# Substitutions in an antibody Fv against replication factor A protein 3

The starting design is an antibody Fv modelled against replication factor A protein 3 from Dothideomycetidae. All structures and binding effects here are inferred by computation, not measured.

Target sequence: MSEATPRITAPYLEQFSHRTVRILGKVRQIRGEMATIEAGGKIDLHLNKDCHLQNNHAFEFIGKVQQDLSVRVLASTDLGPEGSIDFNAIEAVVDATHRYHEIFYAKDE

Starting design: VH: EVQLVQSGAEVKKPGSSVKVSCKASGGIFGIYRISWVRQAPGQGLEWMGGIIPLIDSTNYAQKFQGRVTITADESTSTAYMELSSLRSEDTAVYYCARSDILDLLSLNYLDSWGQGTLVTVSS VL: NFMLTQPHSVSESPGKTVTISCTRSSGSIGDAFVYWYQQRPGSAPTTVIYRYDKRPSGVPDRFSGSIDSSSNSASLTISGLKTEDEADYYCQSYDSSLSTFVFGGGTKLTVL

A model of the two together, with the target as the first chain:
Amino acid sequence: MSEATPRITAPYLEQFSHRTVRILGKVRQIRGEMATIEAGGKIDLHLNKDCHLQNNHAFEFIGKVQQDLSVRVLASTDLGPEGSIDFNAIEAVVDATHRYHEIFYAKDE
Amino acid sequence: EVQLVQSGAEVKKPGSSVKVSCKASGGIFGIYRISWVRQAPGQGLEWMGGIIPLIDSTNYAQKFQGRVTITADESTSTAYMELSSLRSEDTAVYYCARSDILDLLSLNYLDSWGQGTLVTVSS
Amino acid sequence: NFMLTQPHSVSESPGKTVTISCTRSSGSIGDAFVYWYQQRPGSAPTTVIYRYDKRPSGVPDRFSGSIDSSSNSASLTISGLKTEDEADYYCQSYDSSLSTFVFGGGTKLTVL
Repeated sequence: MSEATPRITAPYLEQFSHRTVRILGKVRQIRGEMATIEAGGKIDLHLNKDCHLQNNHAFEFIGKVQQDLSVRVLASTDLGPEGSIDFNAIEAVVDATHRYHEIFYAKDE
Repeated sequence: EVQLVQSGAEVKKPGSSVKVSCKASGGIFGIYRISWVRQAPGQGLEWMGGIIPLIDSTNYAQKFQGRVTITADESTSTAYMELSSLRSEDTAVYYCARSDILDLLSLNYLDSWGQGTLVTVSS
Repeated sequence: NFMLTQPHSVSESPGKTVTISCTRSSGSIGDAFVYWYQQRPGSAPTTVIYRYDKRPSGVPDRFSGSIDSSSNSASLTISGLKTEDEADYYCQSYDSSLSTFVFGGGTKLTVL
């Protein structure tokens, strides 16, 4: 059962290489078709033409983790002003779900 | 369809404590923020504090710091609010309400409310 | 660290339009979303507007929300007023740096 796209932060990028993931991030720099976001660490994005990023907004990205740990964006959603988002709480919840998941599923491999 | 059901009304003496429960059904309790909001007779809504059960993260409004304790029990999907050193001014209806911390389009608003618990503080 | 100020009461006749303001004391109204709750006597509040101007399912389209950066305020507008709209209305915002919810003082709407 893997219909849900997993939500990750930067420390989990290597573990999810070549997979499609969901990332909550703050836009830090936009350069052409590239951007840098903060999501528990820095993540480099390869944007598509439908991405319309806004500084000081939170975004949710759906994208594929590349070999070099950048993320190729498939979709982006503007979540509004970053002051509306409790990043510390969300990142802690995401981390907690992966620590439990890692311990549990490491036994099955 | 998240539902929040609170414990029944209480009558308390000044100086005592009250502990109100809030049982959630539906969804994933651990990723909720359960907030406590009170309303004195004829007054507005006043946020007291909240908890995210999965990470045991609590925050309190400054006014209630030191008198309120909010806890949660994931095994029963129940949050608790305990208010100590009760005064007559603490007579109010106490609501629990929830936000889903991972529903990023609905984050930080209280989309489901309990029925309220009347706490009367009288001598 | 900011306050939200609402008029104490407003009144208007059935069929007319009323606007309830919510003014932010410091920082910008655009820094964090504003939410609106309706509370009828004896009932828990229910959401009528989220994220400035969105309606939950089941809320009539005569309820609308807006913001105005020049007055640093959000507004709830109710058109085609009905007697069932008589209630208390609260705005709310969130301060993520303090992890606190900020409510306005509430506005009593009377439909005459």

Numbering runs sequentially along each chain, not by an antibody scheme. Binder residues are marked heavy or light, and all others belong to the target.

Heavy L54, heavy I55 and heavy I101 lie along the target helix bearing I90, A92, V93 and A96. Heavy L104, in CDR-H3, reaches the strand residues L24, E60 and L79, while light F33 covers L79 to P81 and S84. The loop residue D86 forms a salt bridge with heavy R33 and hydrogen bonds with light Y94 and light S99.

## 1. Heavy 54, 55, 101; light 99

After heavy L to I at position 54, I to F at 55 and I to F at 101, with light S to K at 99, the predicted interface is far less stable. No reliable pose emerges. The phenylalanines may crowd the helix where both isoleucines touched V93, but this is conjecture.

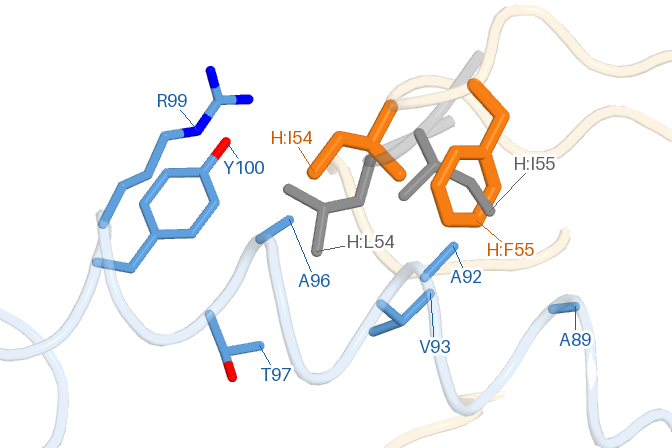
Heavy L to I at 54 and I to F at 55 near A92, V93 and A96, with old side chains gray, new ones orange and target residues blue. These views use one predicted model apiece and draw its polar contacts as dashes; the description keeps to bonds found in a majority of the models.

## 2. Heavy 101, 108; light 33

This candidate carries heavy I to L at position 101 and N to Q at 108, with light F to A at 33. Predicted verdict: an impaired binder. Heavy Q108 keeps the hydrogen bond to the S84 backbone, but heavy L101 only grazes I90 and V93, and light A33 gives up the ring's broad contact. Lost packing probably outweighs the gains, which include contacts with target F104.

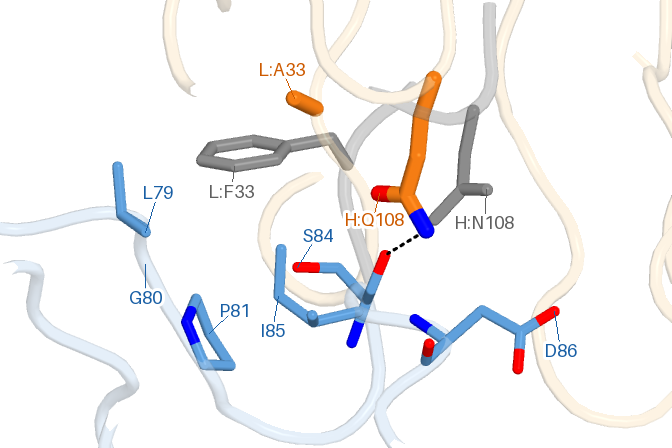
Light F to A at 33 and heavy N to Q at 108, near L79, P81 and S84.

## 3. Heavy 108; light 31, 33

Swap in heavy N to L at position 108, with light D to L at 31 and F to P at 33, and predicted binding weakens. Leucine's side chain cannot replace the amide's hydrogen bond to S84. Light P33 retains only packing against S84, and light L31 stays peripheral.

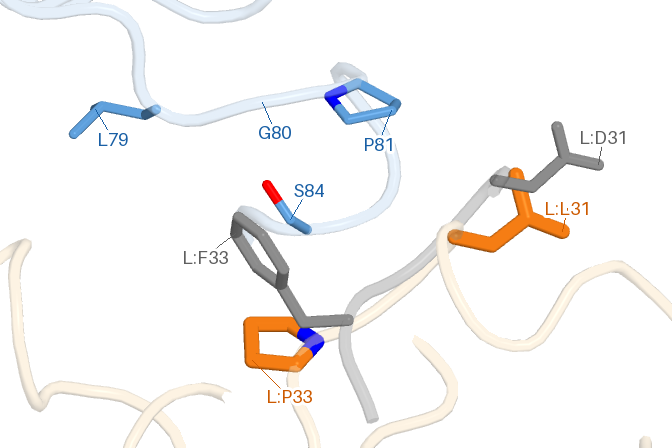
Light F to P at 33 and D to L at 31, near L79, P81 and S84.

## 4. Heavy 55; light 31, 32, 99

After heavy I to F at position 55, with light D to T at 31, A to S at 32 and S to G at 99, the modelled interface is much less stable. Glycine removes a hydroxyl that bonded to D86, and phenylalanine adds bulk at a helix contact. Without a dependable pose, the cause stays open.

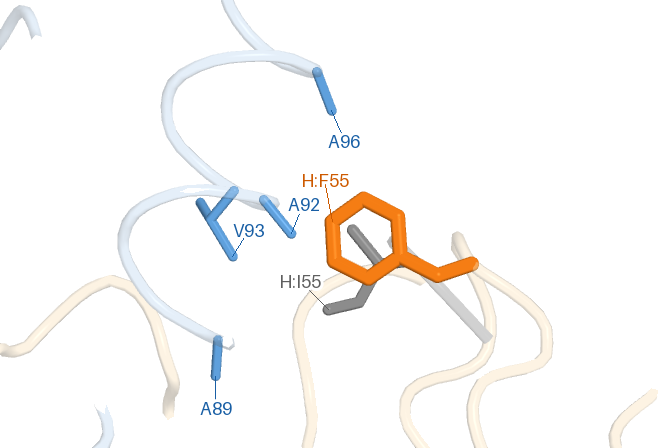
Heavy I to F at 55, beside A89, A92, V93 and A96.

## 5. Heavy 55, 101, 107; light 31

This candidate combines heavy I to F at positions 55 and 101 and L to P at 107 with light D to N at 31. Predicted verdict: a severely impaired binder. Three aliphatic contacts change together, including that of heavy L107 with I85 and I90. Proline may distort CDR-H3, but the pose is too uncertain to tell.

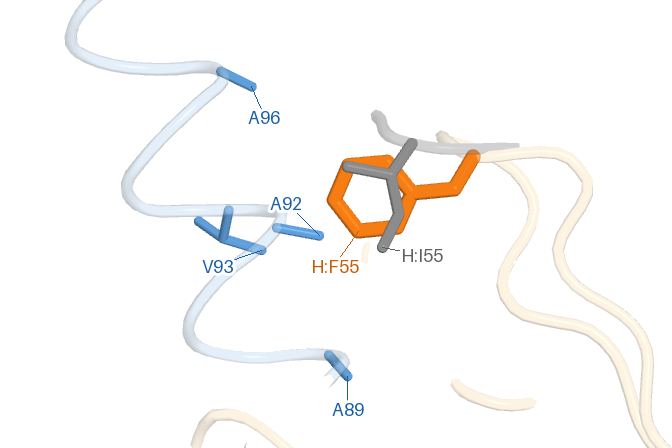
Heavy I to F at 55, with A92 and V93 among its neighbours.

## 6. Heavy 104, 108; light 31, 51

Swap in heavy L to Y at position 104 and N to I at 108, with light D to M at 31 and R to Y at 51, and weaker binding is expected. Heavy Y104 gains a hydrogen bond to R7, and light Y51 gains one to the D78 backbone. These apparently fail to offset the loss of L79 packing at heavy 104 and the S84 hydrogen bond at heavy 108.

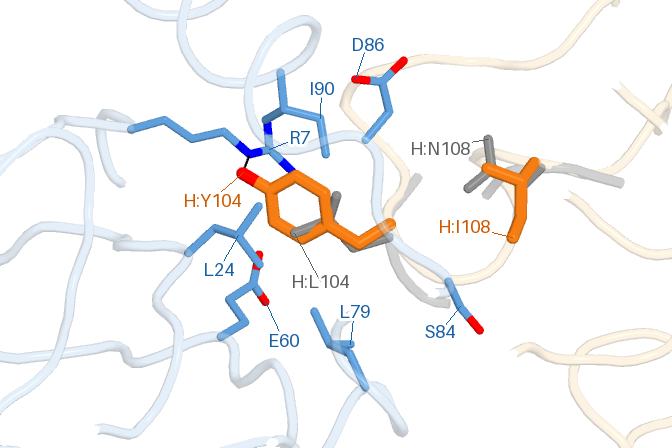
Heavy L to Y at 104 and N to I at 108, near R7, L79 and S84.

## 7. Heavy 102, 104; light 96

After heavy L to I at position 102 and L to F at 104, with light S to T at 96, the predicted interface is less stable. Heavy I102 loses the backbone hydrogen bond to R7, while light T96 preserves the bond to G83. Heavy F104 loses L79 and I90, suggesting that a flat ring fits this site less well than leucine.

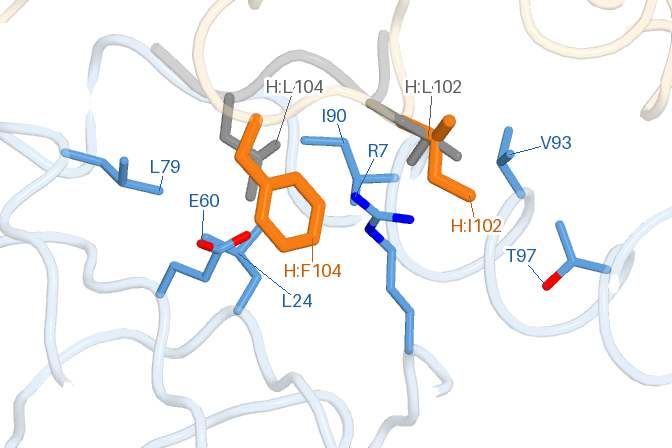
Heavy L to F at 104 and L to I at 102, near R7, L24 and V93.

## 8. Heavy 33, 54; light 31

This candidate carries heavy R to I at position 33 and L to Y at 54, with light D to F at 31. Predicted verdict: an impaired binder. Heavy Y54 extends its packing to target Y100 and F104, and light F31 gains a backbone hydrogen bond to S84. Losing the salt bridge to D86 plausibly costs more.

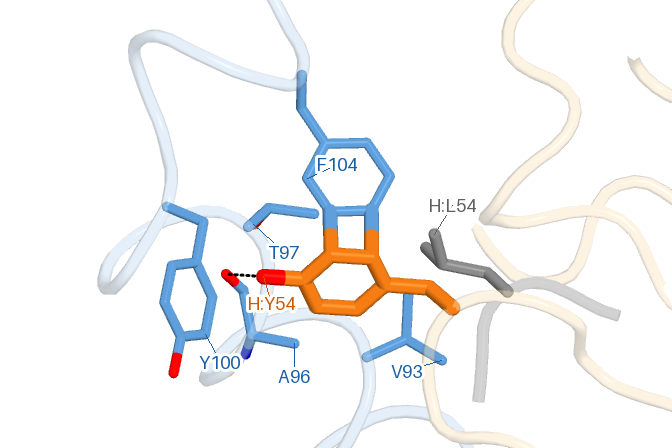
Heavy L to Y at 54, beside target A96, Y100 and F104.

## 9. Heavy 33, 102; light 31, 33

Swap in heavy R to H at position 33 and L to E at 102, with light D to F at 31 and F to M at 33, and predicted binding roughly matches the best design so far. The D86 salt bridge disappears, and light M33 only brushes the target. In possible compensation, heavy E102 forms salt bridges with R7 and R22, and light F31 bonds backbone to backbone with S84. The starting design is retained.

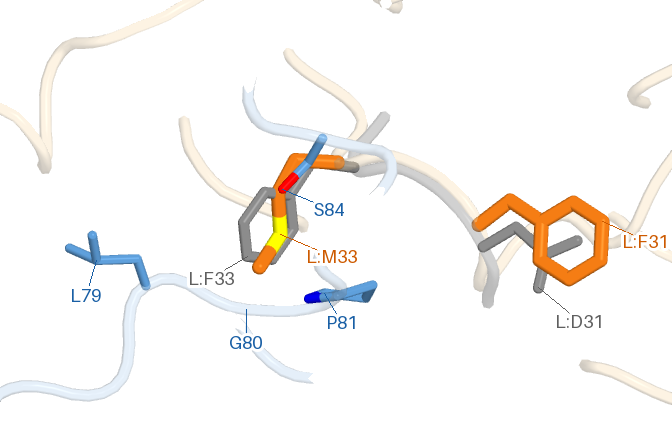
Light F to M at 33 and D to F at 31, near L79, P81 and S84.

## 10. Heavy 107; light 33, 51, 94

After heavy L to Y at position 107, with light F to R at 33, R to Y at 51 and Y to F at 94, the predicted interface is more stable. Heavy Y107 keeps I85 and I90 and adds D86. Light R33 trades the ring's contacts for a hydrogen bond to the L79 backbone. Light F94 still packs against D86 without the hydroxyl's bond, and light Y51 remains marginal. The new contacts may explain the gain, though none is isolated. All four substitutions carry forward.

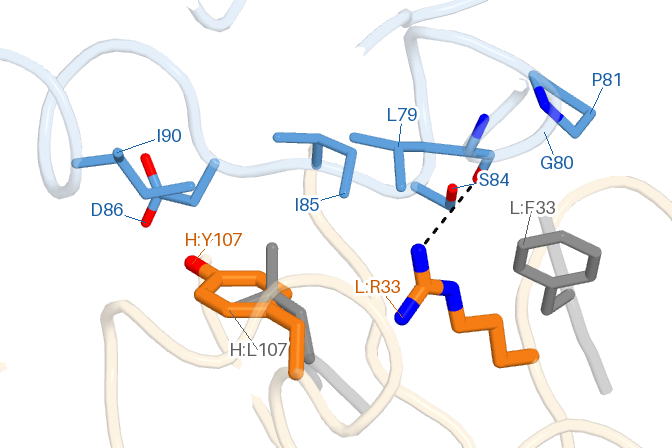
Light F to R at 33 and heavy L to Y at 107, near L79, I85, D86 and I90.

## 11. Heavy 107; light 51, 94

This candidate adds heavy Y to H at position 107, with light Y to M at 51 and F to H at 94. Predicted verdict: an improved binder relative to candidate 10. Heavy H107 preserves the packing and hydrogen-bonds to the D86 backbone, so a compact polar ring seems to suit this loop. Light H94 stays against D86, while light M51 makes no lasting contact. Elsewhere, heavy I101 gains A89 and regains I90, and heavy L102 loses its bond to R7. This becomes the best design so far.

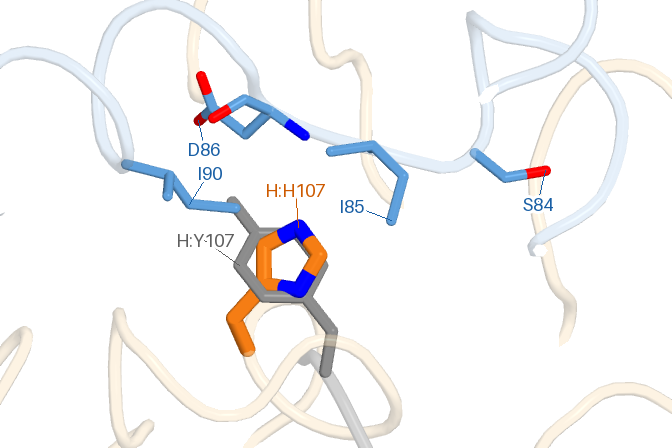
Heavy Y to H at 107, beside I85, D86 and I90.

## 12. Heavy 101, 107; light 31

Swap in heavy I to F at position 101 and H to P at 107, with light D to S at 31, and predicted binding falls far below candidate 11. Heavy F101 keeps the same helix partners, but heavy P107 disengages and heavy N108 loses its bond to S84. Proline, with its constrained backbone and no hydrogen-bond donor, is the likelier cause.

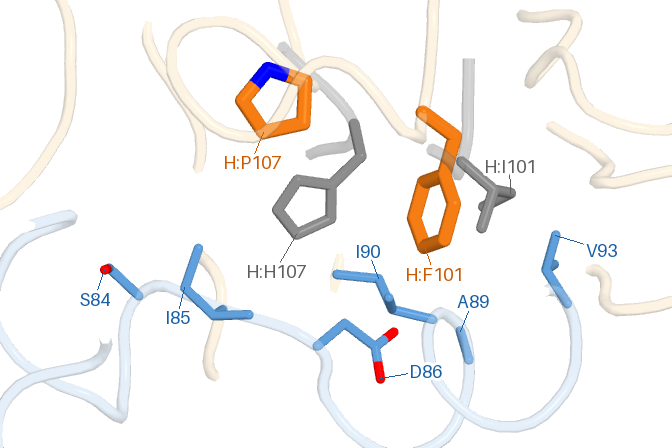
Heavy I to F at 101 and H to P at 107, near D86, I90 and V93.

## 13. Heavy 33; light 94, 96

After heavy R to T at position 33, with light H to Q at 94 and S to Q at 96, the modelled interface is less stable. All three positions previously touched D86, and none now holds a steady contact. Hydrogen bonds to G83 and S84 also go, which added CDR-H3 contacts apparently cannot offset.

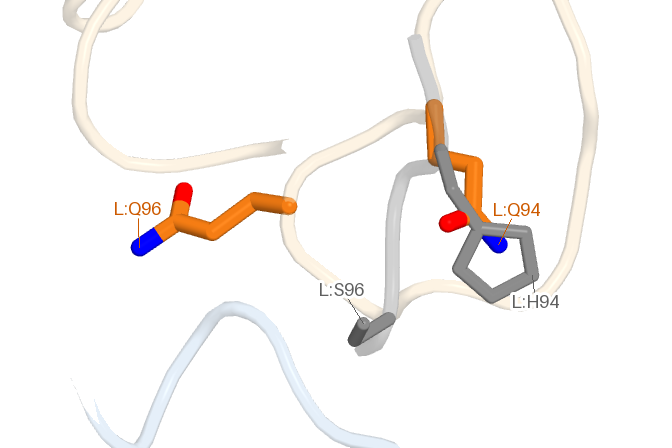
Light S to Q at 96 and H to Q at 94, with the old binder overlaid on the new pose.

## 14. Heavy 104; light 30, 31

This candidate carries heavy L to I at position 104, with light G to A at 30 and D to G at 31. Predicted verdict: an impaired binder. Heavy I104 exchanges E60 for R7 and I90, heavy I101 loses A89, and both light positions stay peripheral. These contacts do not clearly explain the decline.

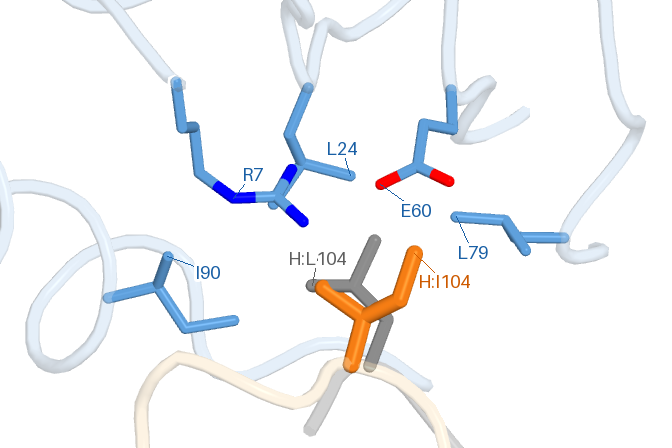
Heavy L to I at 104, among R7, L24, E60, L79 and I90.

## 15. Heavy 104; light 96, 99

Swap in heavy L to N at position 104, with light S to R at 96 and S to D at 99, and a much weaker binder is predicted. Heavy N104 hydrogen-bonds to R7 and E60 but loses hydrophobic contact with L24. Light R96 keeps the bond to G83. Light D99 replaces a hydrogen bond to D86 with a nearby negative charge, which probably repels it.

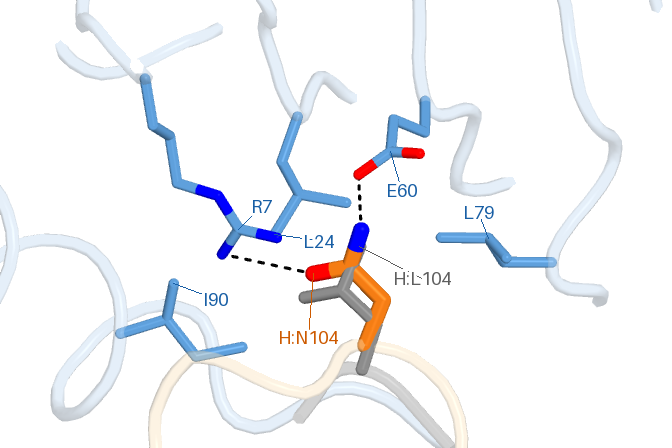
Heavy L to N at 104, near R7, L24, E60 and L79.

## The resulting design and the target's preferences

Candidate 11 is the best overall, with predicted binding far better than at the start. Its net substitutions are heavy L to H at position 107, and light F to R at 33, R to M at 51 and Y to H at 94.

Final design: VH: EVQLVQSGAEVKKPGSSVKVSCKASGGIFGIYRISWVRQAPGQGLEWMGGIIPLIDSTNYAQKFQGRVTITADESTSTAYMELSSLRSEDTAVYYCARSDILDLLSHNYLDSWGQGTLVTVSS VL: NFMLTQPHSVSESPGKTVTISCTRSSGSIGDARVYWYQQRPGSAPTTVIYMYDKRPSGVPDRFSGSIDSSSNSASLTISGLKTEDEADYYCQSHDSSLSTFVFGGGTKLTVL

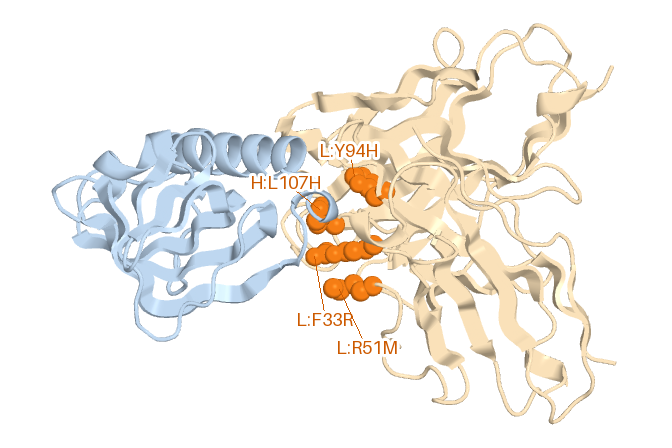
The final complex, with the target pale blue, the binder pale orange and side chains changed from the start as orange spheres.

Every candidate changes several residues, so preferences at single positions are inferences. Around D86, the predictions favor a positive charge at heavy 33, histidines at heavy 107 and light 94, and a small hydroxyl at light 99. They also favor hydrogen-bond donors facing the target backbone: heavy N108 at S84, light S96 at G83 and light R33 at L79. On the helix and strands they favor aliphatic side chains, namely isoleucine at heavy 55 and 101 and leucine at heavy 54 and 104.

The predictions argue against phenylalanine at heavy 55 or 101, proline at heavy 107, and charge or glycine at light 99. They also discourage aromatic, polar or β-branched replacements at heavy 104, and giving up the D86 salt bridge without compensation.